Biochemist: Which surface of the target, the ribonuclease toxin immunity protein CdiI from Eubacteriales, does this antibody Fv cover?

The target sequence is: MRVSEEKEKYLKLYFEYICFLGELEIGAVKQMAQSKGQGAEYISCSFDPEDEDYKEGYVTLLFWKPADDEDTMIFIENSLFYERLLEVCNAHITKNSNDKELLDGYLNQIKKDLKIS

The starting Fv is: VH: QVQLPESGPRLVKPSETLSLTCSVSGESSAKVLWSVTWIRQHPGKGLEWIGNILMTGSADYSPSLKTRLTISIDTSKNQFYLRLNSATAADTAVYYCARARHRYTFLGGYYFAIVVWGQGTTVTVSS VL: DIVMTQSPLSLPVTPGEPASISCRSSQSLLSSDGINKLDWYLQKPGQSPQLLIYLASKRFSGVPDRFSGSGSGTYFTLKISRVEAEDVGVYYCMQTYELPFTFGQGTKVEIK

Modelled complex:
């Protein structure tokens, strides 16, 4: 699947944001599983149908200044977002096998919420 | 590659203002992911954190220097400034600016690590 | 302010042998997120410091796997499994639990 240069830019930024020097913060994934989204000061994701900015089939990424030069909303296909999330979580599990059961649980809930078979 | 050259006067007279500029260059991700921190090292001694500034302009200062220290930023130039008023011989040190990765956690904490250090500039306060 | 105390202050080593440096804090660095807020830096002779270990045990990119960090709460250890000549310098721990961030006084590692 081809990913636009713009989508790849923001997807990379989002996943860099939920990691610290390449190490995943599990709490971000927990928040996604529990709240259909995750966010902090300037950067967030949402796939909550009750969210004003919800778009069926997509995860919404929001970047407020100064996270970007302008306030930016980007829609990422559910399958693409989940694919990248799975990559990051599996890389974490390889280094931290004790976290496997916990992260797999969060991932299963997120997959269900994103309606991915 | 991130580089952080520091510049400013190497000799400062007592009671005058020590002023340093740190220029940041090299490819980086979004600026919101990092801050600039200032550290100094007195002759023959260890490291002292003296302040930090976010890309928003929000700054934190060491309590020991807080009344004399100003850290500021010009985001259009990627330049970071340190001003230390009323310099004394005790301020003689090598001054480093550095790029730090930071993030508030979702559980009420704060991650911080100093990732790239400048080469340092020696400042002597002497009459 | 949190006081960071390193031991030993001077550590002569023989190449190929292990080395261990400890760092104690005056209060716990384990925050409510379950993460110890302690970093390790190396300042090689004539150079600026460089990051080795962050968040007590995470090795920074490009740092050889002979370096490892461990510990929790108030006591932390940096270990070098097999010291090499390029590992000489002064090692510093730094707490990032609360402002002002504070460093240990340093451990000078040098070849015997």
């Amino acid at each position: 699947m081809r990913v636009s240069e713009e989508k790849e830019k923001y997807l990379k930024l989002y996943f860099e944001y939920i990691c610290f020097l390449g190490e995943l913060e599990i709490g971000a994934v927990k928040q996604m599983a529990q709240s259909k989204g995750q966010g902090a000061e300037y950067i967030s994701c949402s796939f909550d149908p009750e969210d004003e900015d919800y778009k069926e089939g997509y995860v919404t990424l929001l970047f407020w200044k100064p996270a970007d030069d302008e306030d930016t909303m980007i829609f990422i296909e559910n399958s693409l977002f989940y694919e990248r999330l799975l990559e990051v979580c599996n890389a974490h599990i390889t280094k931290n096998s004790n976290d496997k059961e916990l992260l797999d649980g969060y991932l299963n809930q997120i997959k269900k919420d994103l309606k991915i078979s | 590659q991130v580089q952080l050259p520091e510049s400013g006067p190497r000799l400062v007279k007592p009671s005058e203002t020590l002023s340093l500029t740190c220029s940041v260059s090299g490819e980086s991700s979004a600026k919101v992911l990092w801050s600039v921190t200032w550290i100094r090292q007195h002759p023959g001694k260890g490291l002292e954190w003296i302040g930090n500034i976010l890309m928003t302009g929000s700054a934190d200062y060491s309590p020991s220097l807080k009344t004399r220290l100003t850290i500021s930023i010009d985001t259009s130039k990627n330049q970071f400034y340190l001003r230390l008023n009323s310099a004394t011989a005790a301020d003689t040190a090598v001054y480093y600016c550095a790029r730090a990765r930071h993030r508030y956690t979702f559980l009420g904490g704060y991650y911080f690590a100093i990732v790239v250090w400048g080469q340092g500039t020696t400042v002597t306060v002497s009459s | 302010d949190i006081v960071m105390t390193q031991s030993p202050l001077s550590l002569p080593v023989t190449p190929g042998e292990p080395a261990s440096i400890s760092c104690r804090s005056s209060q716990s660095l384990l925050s409510s997120d379950g993460i110890n807020k302690l970093d390790w830096y190396l300042q090689k002779p004539g150079q600026s410091p460089q990051l080795l270990i962050y968040l007590a045990s995470k090795r920074f990119s490009g740092v050889p796997d002979r370096f490892s960090g461990s510990g929790s709460g108030t006591y932390f250890t940096l270990k070098i499994s097999r010291v090499e000549a390029e590992d000489v310098g002064v090692y510093y721990c730094m707490q990032t639990y609360e402002l002002p961030f504070t460093f240990g006084q340093g451990t000078k590692v040098e070849i015997k």

Structural biologist: It covers a helix bearing Leu13, Glu16 and Tyr17, the following loop with Phe20, Leu21, Glu23 and Glu25, and a patch around Tyr42, Pro66 and Ala67. Antibody residues carry VH or VL and are numbered sequentially along each chain; unlabelled residues are the target's. All structures and binding changes here are computed, and none is confirmed by measurement. Each variant is compared with its parent, the best design so far.

Biochemist: What do VH T56K in CDR-H2 and VL Y54D in the framework do?

Structural biologist: Together they are predicted to be strongly deleterious. In the parent, VH Thr56 touches Pro66, while VL Tyr54 lies against Phe20, Leu21 and Glu23 and hydrogen-bonds to the Leu21 backbone. The variant has no reliable placement, but trading that ring for a carboxylate near Glu23 is a plausible cost.

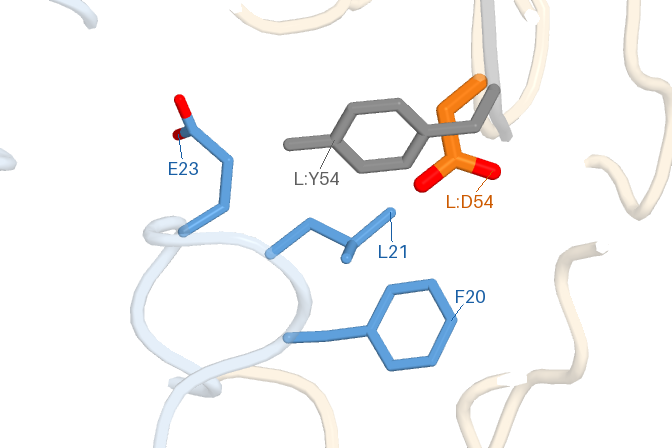
VL Y54D, overlaid on the parent's pose near Phe20, Leu21 and Glu23, with the old side chain gray, the new one orange and target residues blue. Dashes in these pictures mark polar contacts in a single prediction; a bond that most other predictions lack is treated as absent in the text.

Biochemist: And VH A30L in CDR-H1 with VH R103Q in CDR-H3?

Structural biologist: The pair is predicted to strengthen binding and becomes the parent. VH Leu30 keeps alanine's contact with Leu13, offering more hydrophobic surface. VH Gln103 retains arginine's hydrogen bond to the Tyr17 backbone and replaces the Glu25 salt bridge with a hydrogen bond, so that charge appears dispensable. Either mutation could supply the gain.

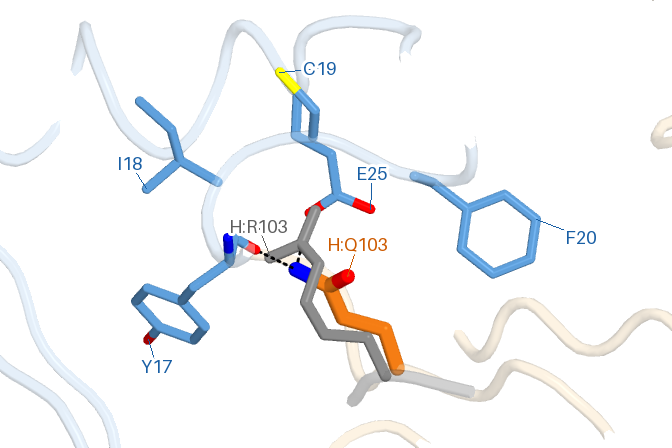
VH R103Q beside Tyr17, Ile18, Phe20 and Glu25.

Biochemist: What about VH Y111A and A113G, both in CDR-H3?

Structural biologist: Predicted binding weakens. VH Ala111 still meets Phe20 but loses tyrosine's contact with Glu25, and VH Gly113 only grazes Phe20, where alanine sat against it. Smaller side chains probably leave that ring less well covered.

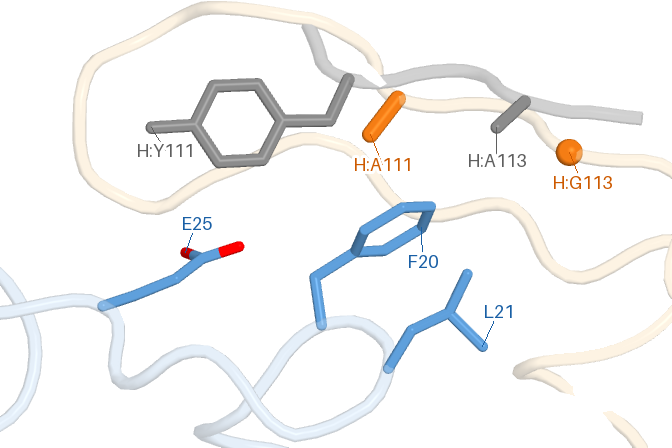
VH Y111A and A113G with Phe20, Leu21 and Glu25.

Biochemist: Suppose VH S29T in CDR-H1 joins VH Y104E, F112Y and A113P in CDR-H3?

Structural biologist: That set is predicted to be deleterious. VH Thr29 preserves serine's hydrogen bond to Glu16, VH Pro113 adds Leu21 to its Phe20 contact, and the other two positions remain peripheral. However, VH Gln103 loses its hydrogen bonds to Tyr17 and Glu25, perhaps because proline reshapes the loop.

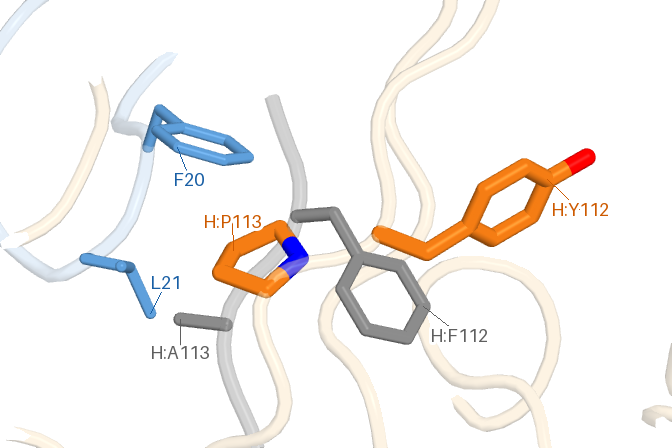
VH A113P and F112Y near Phe20 and Leu21.

Biochemist: How do VH S29L and T56F fare?

Structural biologist: They are expected to weaken binding. VH Phe56 reaches Pro66, whereas threonine in this parent just brushes Tyr42. VH Leu29 gives up the Glu16 hydrogen bond and finds no lasting contact, and VH Gln103 lets go of Glu25. The new hydrophobic bulk apparently fails to compensate.

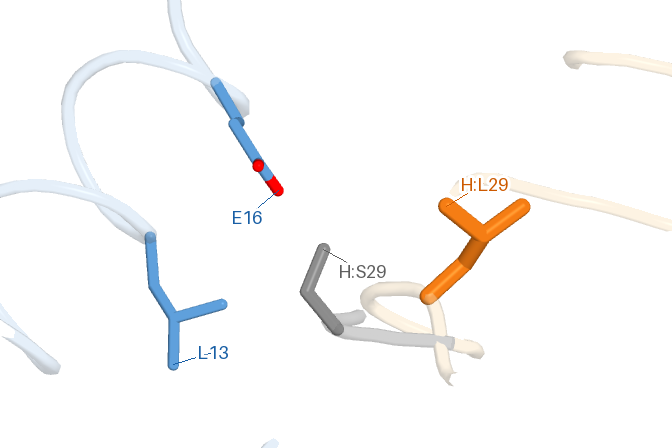
VH S29L beside Leu13 and Glu16.

Biochemist: What happens with VH H102R, F106H, Y111E and A113M, all in CDR-H3?

Structural biologist: The prediction is strongly deleterious, with no dependable pose to inspect. In the parent, VH His102 skims Phe20, VH Phe106 touches Gln31, VH Tyr111 meets Phe20 and Glu25, and VH Ala113 meets Phe20. A glutamate near Glu25 could be repelled, though any of the four might contribute.

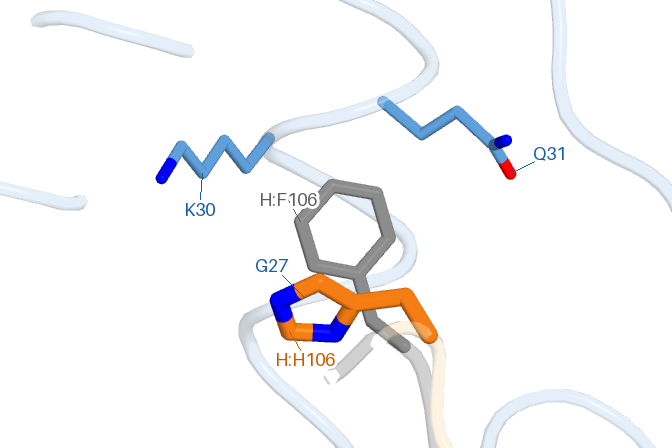
VH F106H, overlaid on the parent's pose near Gly27, Lys30 and Gln31.

Biochemist: And VH L30H, L33D, Y104H and A113R?

Structural biologist: Here the model predicts much weaker binding and cannot settle on a complex. VH Tyr104 has no stable contact to lose, but VH Leu30, VH Leu33 and VH Ala113 cover Leu13, Tyr17 and Phe20, respectively. Burying polar or charged groups against those residues is probably costly.

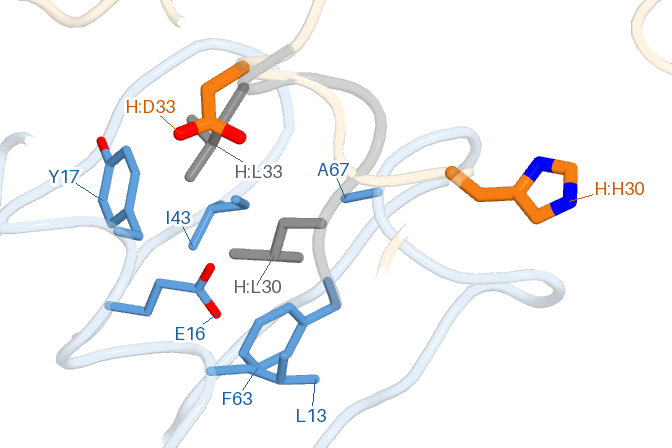
VH L30H and L33D, overlaid on the parent's pose near Leu13, Glu16, Tyr17 and Ile43.

Biochemist: What of VH R101K, Y104S and F106Y in CDR-H3, plus VL Y54R?

Structural biologist: These are predicted to be highly deleterious, and the variant's placement is uncertain. The parent's VH Arg101 hydrogen-bonds to the Cys19 backbone and, like VL Tyr54, lies against Phe20 and Leu21. Lysine keeps the charge but lacks arginine's flat guanidinium group, which may matter. The other mutations prevent a firm attribution.

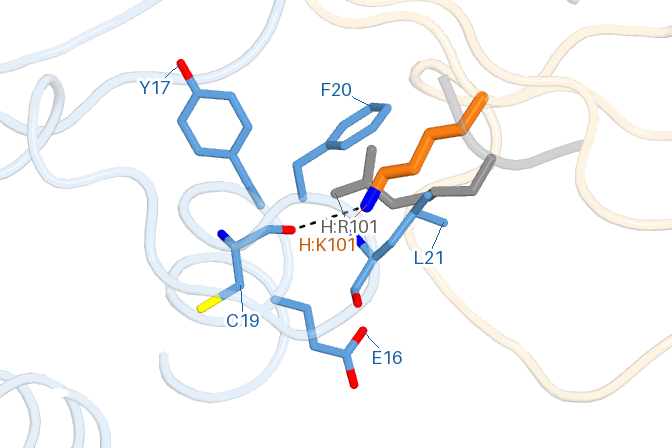
VH R101K with Glu16, Tyr17, Cys19, Phe20 and Leu21.

Biochemist: Now take VH Y111Q and V115S with VL Y54R and F60S.

Structural biologist: Weaker binding is predicted. VH Gln111 hydrogen-bonds to Glu25, and VH Ser115 still touches Leu21. But VL Arg54 keeps only Phe20 among tyrosine's partners, and VL Ser60 in CDR-L2 loses phenylalanine's contact with Leu21. I infer that stripping hydrophobic cover from Leu21 outweighs the new polar contact.

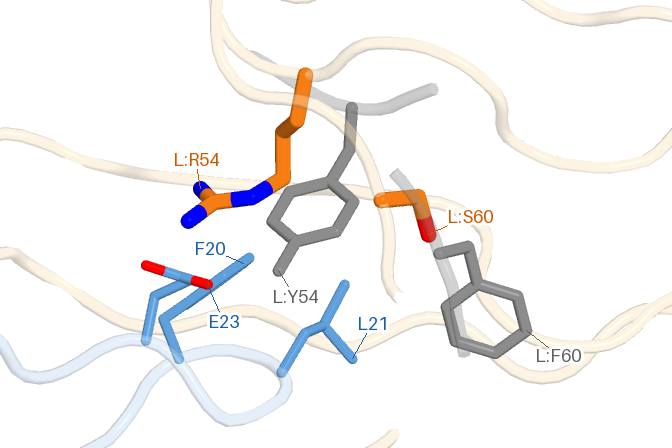
VL Y54R and F60S near Phe20, Leu21 and Glu23.

Biochemist: How about VH L30F, R101E, H102S and T105S?

Structural biologist: This combination is predicted to be deleterious. VH Phe30 extends beyond Leu13 to Ile43 and Ala67, VH Ser105 hydrogen-bonds to Glu25, and VH Ser102 stays marginal. VH Glu101 still meets Phe20 and Leu21 but loses the Cys19 hydrogen bond. Reversing its charge on this glutamate-rich surface is a likely penalty.

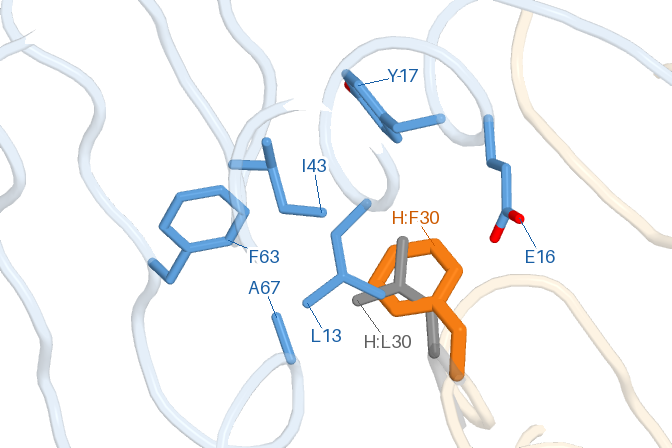
VH L30F among Leu13, Tyr17, Ile43, Phe63 and Ala67.

Biochemist: And VH S29G, V36I and T105S, with VL L99F in CDR-L3?

Structural biologist: They are predicted to be beneficial, and all carry forward. The contacts don't explain why. VH Gly29 loses the Glu16 hydrogen bond, VH Ser105 makes less contact with Glu25 than threonine does, and the other two positions stay clear of the target. Glycine might let CDR-H1 settle differently, but that hydrogen bond at least seems unnecessary.

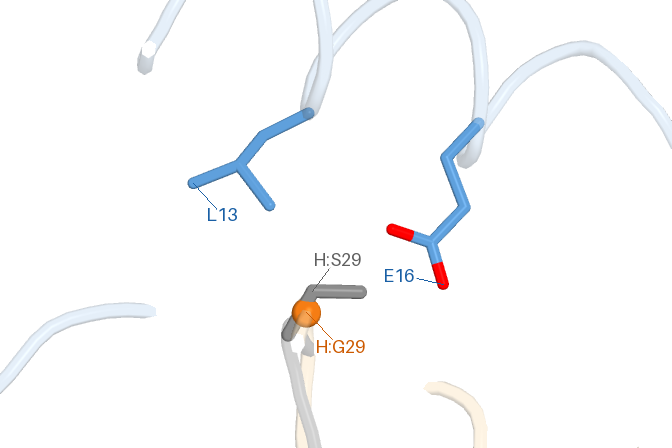
VH S29G beside Leu13 and Glu16.

Biochemist: What comes of VH S28E and A113V, with VL I35T and K37L in CDR-L1?

Structural biologist: The set is predicted to strengthen binding, making it the new parent. VH Val113 touches both Phe20 and Leu21, where alanine reaches only Phe20, so a compact branched side chain may fit better, though its effect isn't isolated. VH Glu28 just brushes Glu16, and neither VL position engages the target. The gain comes despite VL Tyr54 losing its Leu21 hydrogen bond and Glu23 contact.

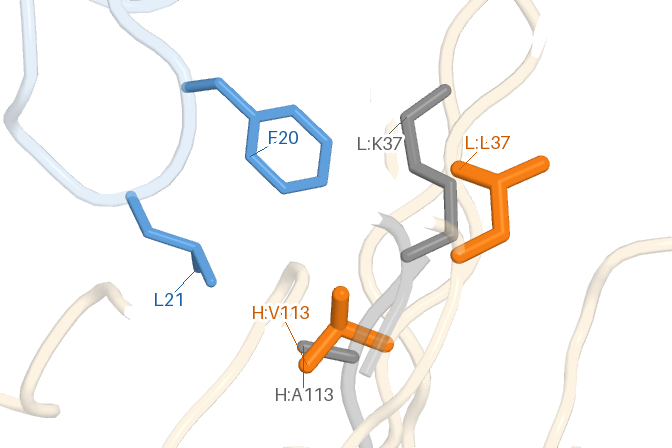
VH A113V and VL K37L, shown with Phe20 and Leu21.

Biochemist: What about VH R101F, F106D and V113I, with VL L55S in CDR-L2?

Structural biologist: Predicted binding falls sharply. In this parent, VH Phe106 nestles among Tyr17, Ile18, Glu25, Gly27, Ala28, Gln31 and Gln38, its backbone hydrogen-bonding to Glu25 and Gln31. Aspartate merely skims Gln31 and Gly39, probably a major loss. VH Phe101 also drops the Cys19 hydrogen bond and VL Ser55 leaves Phe20, while VH Ile113 keeps valine's partners.

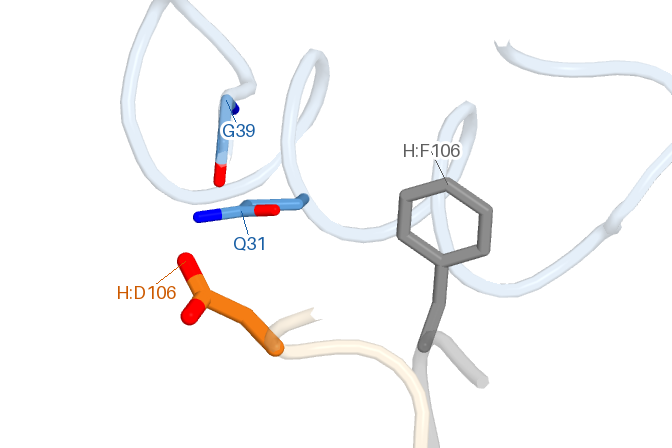
VH F106D near Gln31 and Gly39, with the parent overlaid on the variant's pose.

Biochemist: And VH L30I, V32M, R101Y and Y111E?

Structural biologist: Those are predicted to weaken binding greatly. VH Ile30 retains Leu13 and Tyr17 but loses leucine's contacts with Ile43, Phe63 and Ala67 and its backbone hydrogen bond to Glu16, suggesting that shape matters here. VH Met32 exchanges Pro66 for Ile43, and VH Tyr101 preserves arginine's contacts. VH Glu111 still touches Phe20 but brings negative charge close to Glu25, a likely repulsion.

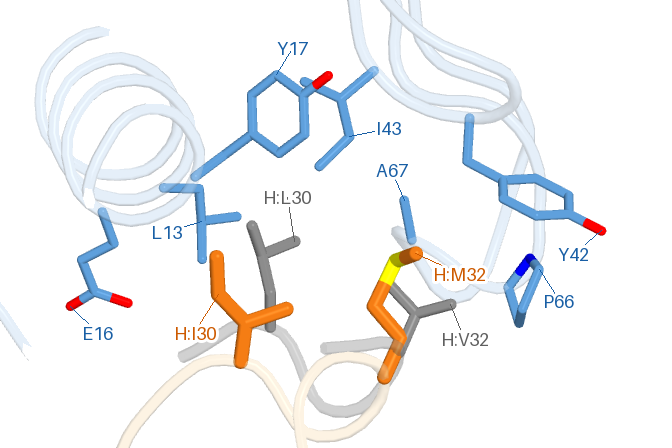
VH L30I and V32M with Leu13, Tyr17, Tyr42, Ile43, Pro66 and Ala67.

Biochemist: Which design is best overall?

Structural biologist: The one carrying VH S28E, S29G, A30L, V36I, R103Q, T105S and A113V with VL I35T, K37L and L99F. It is predicted to bind far more strongly than the starting Fv, and its interface is modelled with confidence.

Its sequence is: VH: QVQLPESGPRLVKPSETLSLTCSVSGEEGLKVLWSITWIRQHPGKGLEWIGNILMTGSADYSPSLKTRLTISIDTSKNQFYLRLNSATAADTAVYYCARARHQYSFLGGYYFVIVVWGQGTTVTVSS VL: DIVMTQSPLSLPVTPGEPASISCRSSQSLLSSDGTNLLDWYLQKPGQSPQLLIYLASKRFSGVPDRFSGSGSGTYFTLKISRVEAEDVGVYYCMQTYEFPFTFGQGTKVEIK

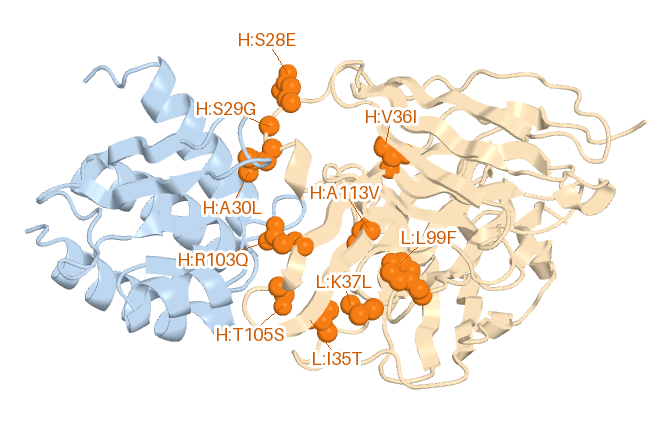
The final complex, with the target pale blue, the binder pale orange and side chains that differ from the start as orange spheres.

Biochemist: So what does this target want from a binder?

Structural biologist: The predictions favor hydrophobic coverage of three areas. Around Leu13, Tyr17 and Ala67, they favor aliphatic VH Leu30, Val32 and Leu33. Between Tyr17 and Gln31, they favor the ring of VH Phe106. Over Phe20 and Leu21, they favor aromatic VH Tyr111 and VL Tyr54 alongside compact VH Val113, VH Val115 and VL Leu55. VH Arg101 and Gln103 add hydrogen bonds to the target's backbone, and the glutamine also bonds to Glu25.

They disfavor shrinking the side chains that cover Phe20 and Leu21 or making them polar, replacing VH Arg101 or Phe106, and putting carboxylates against hydrophobic patches or beside Glu23 and Glu25. Because every variant combines mutations, each single-position preference remains an inference.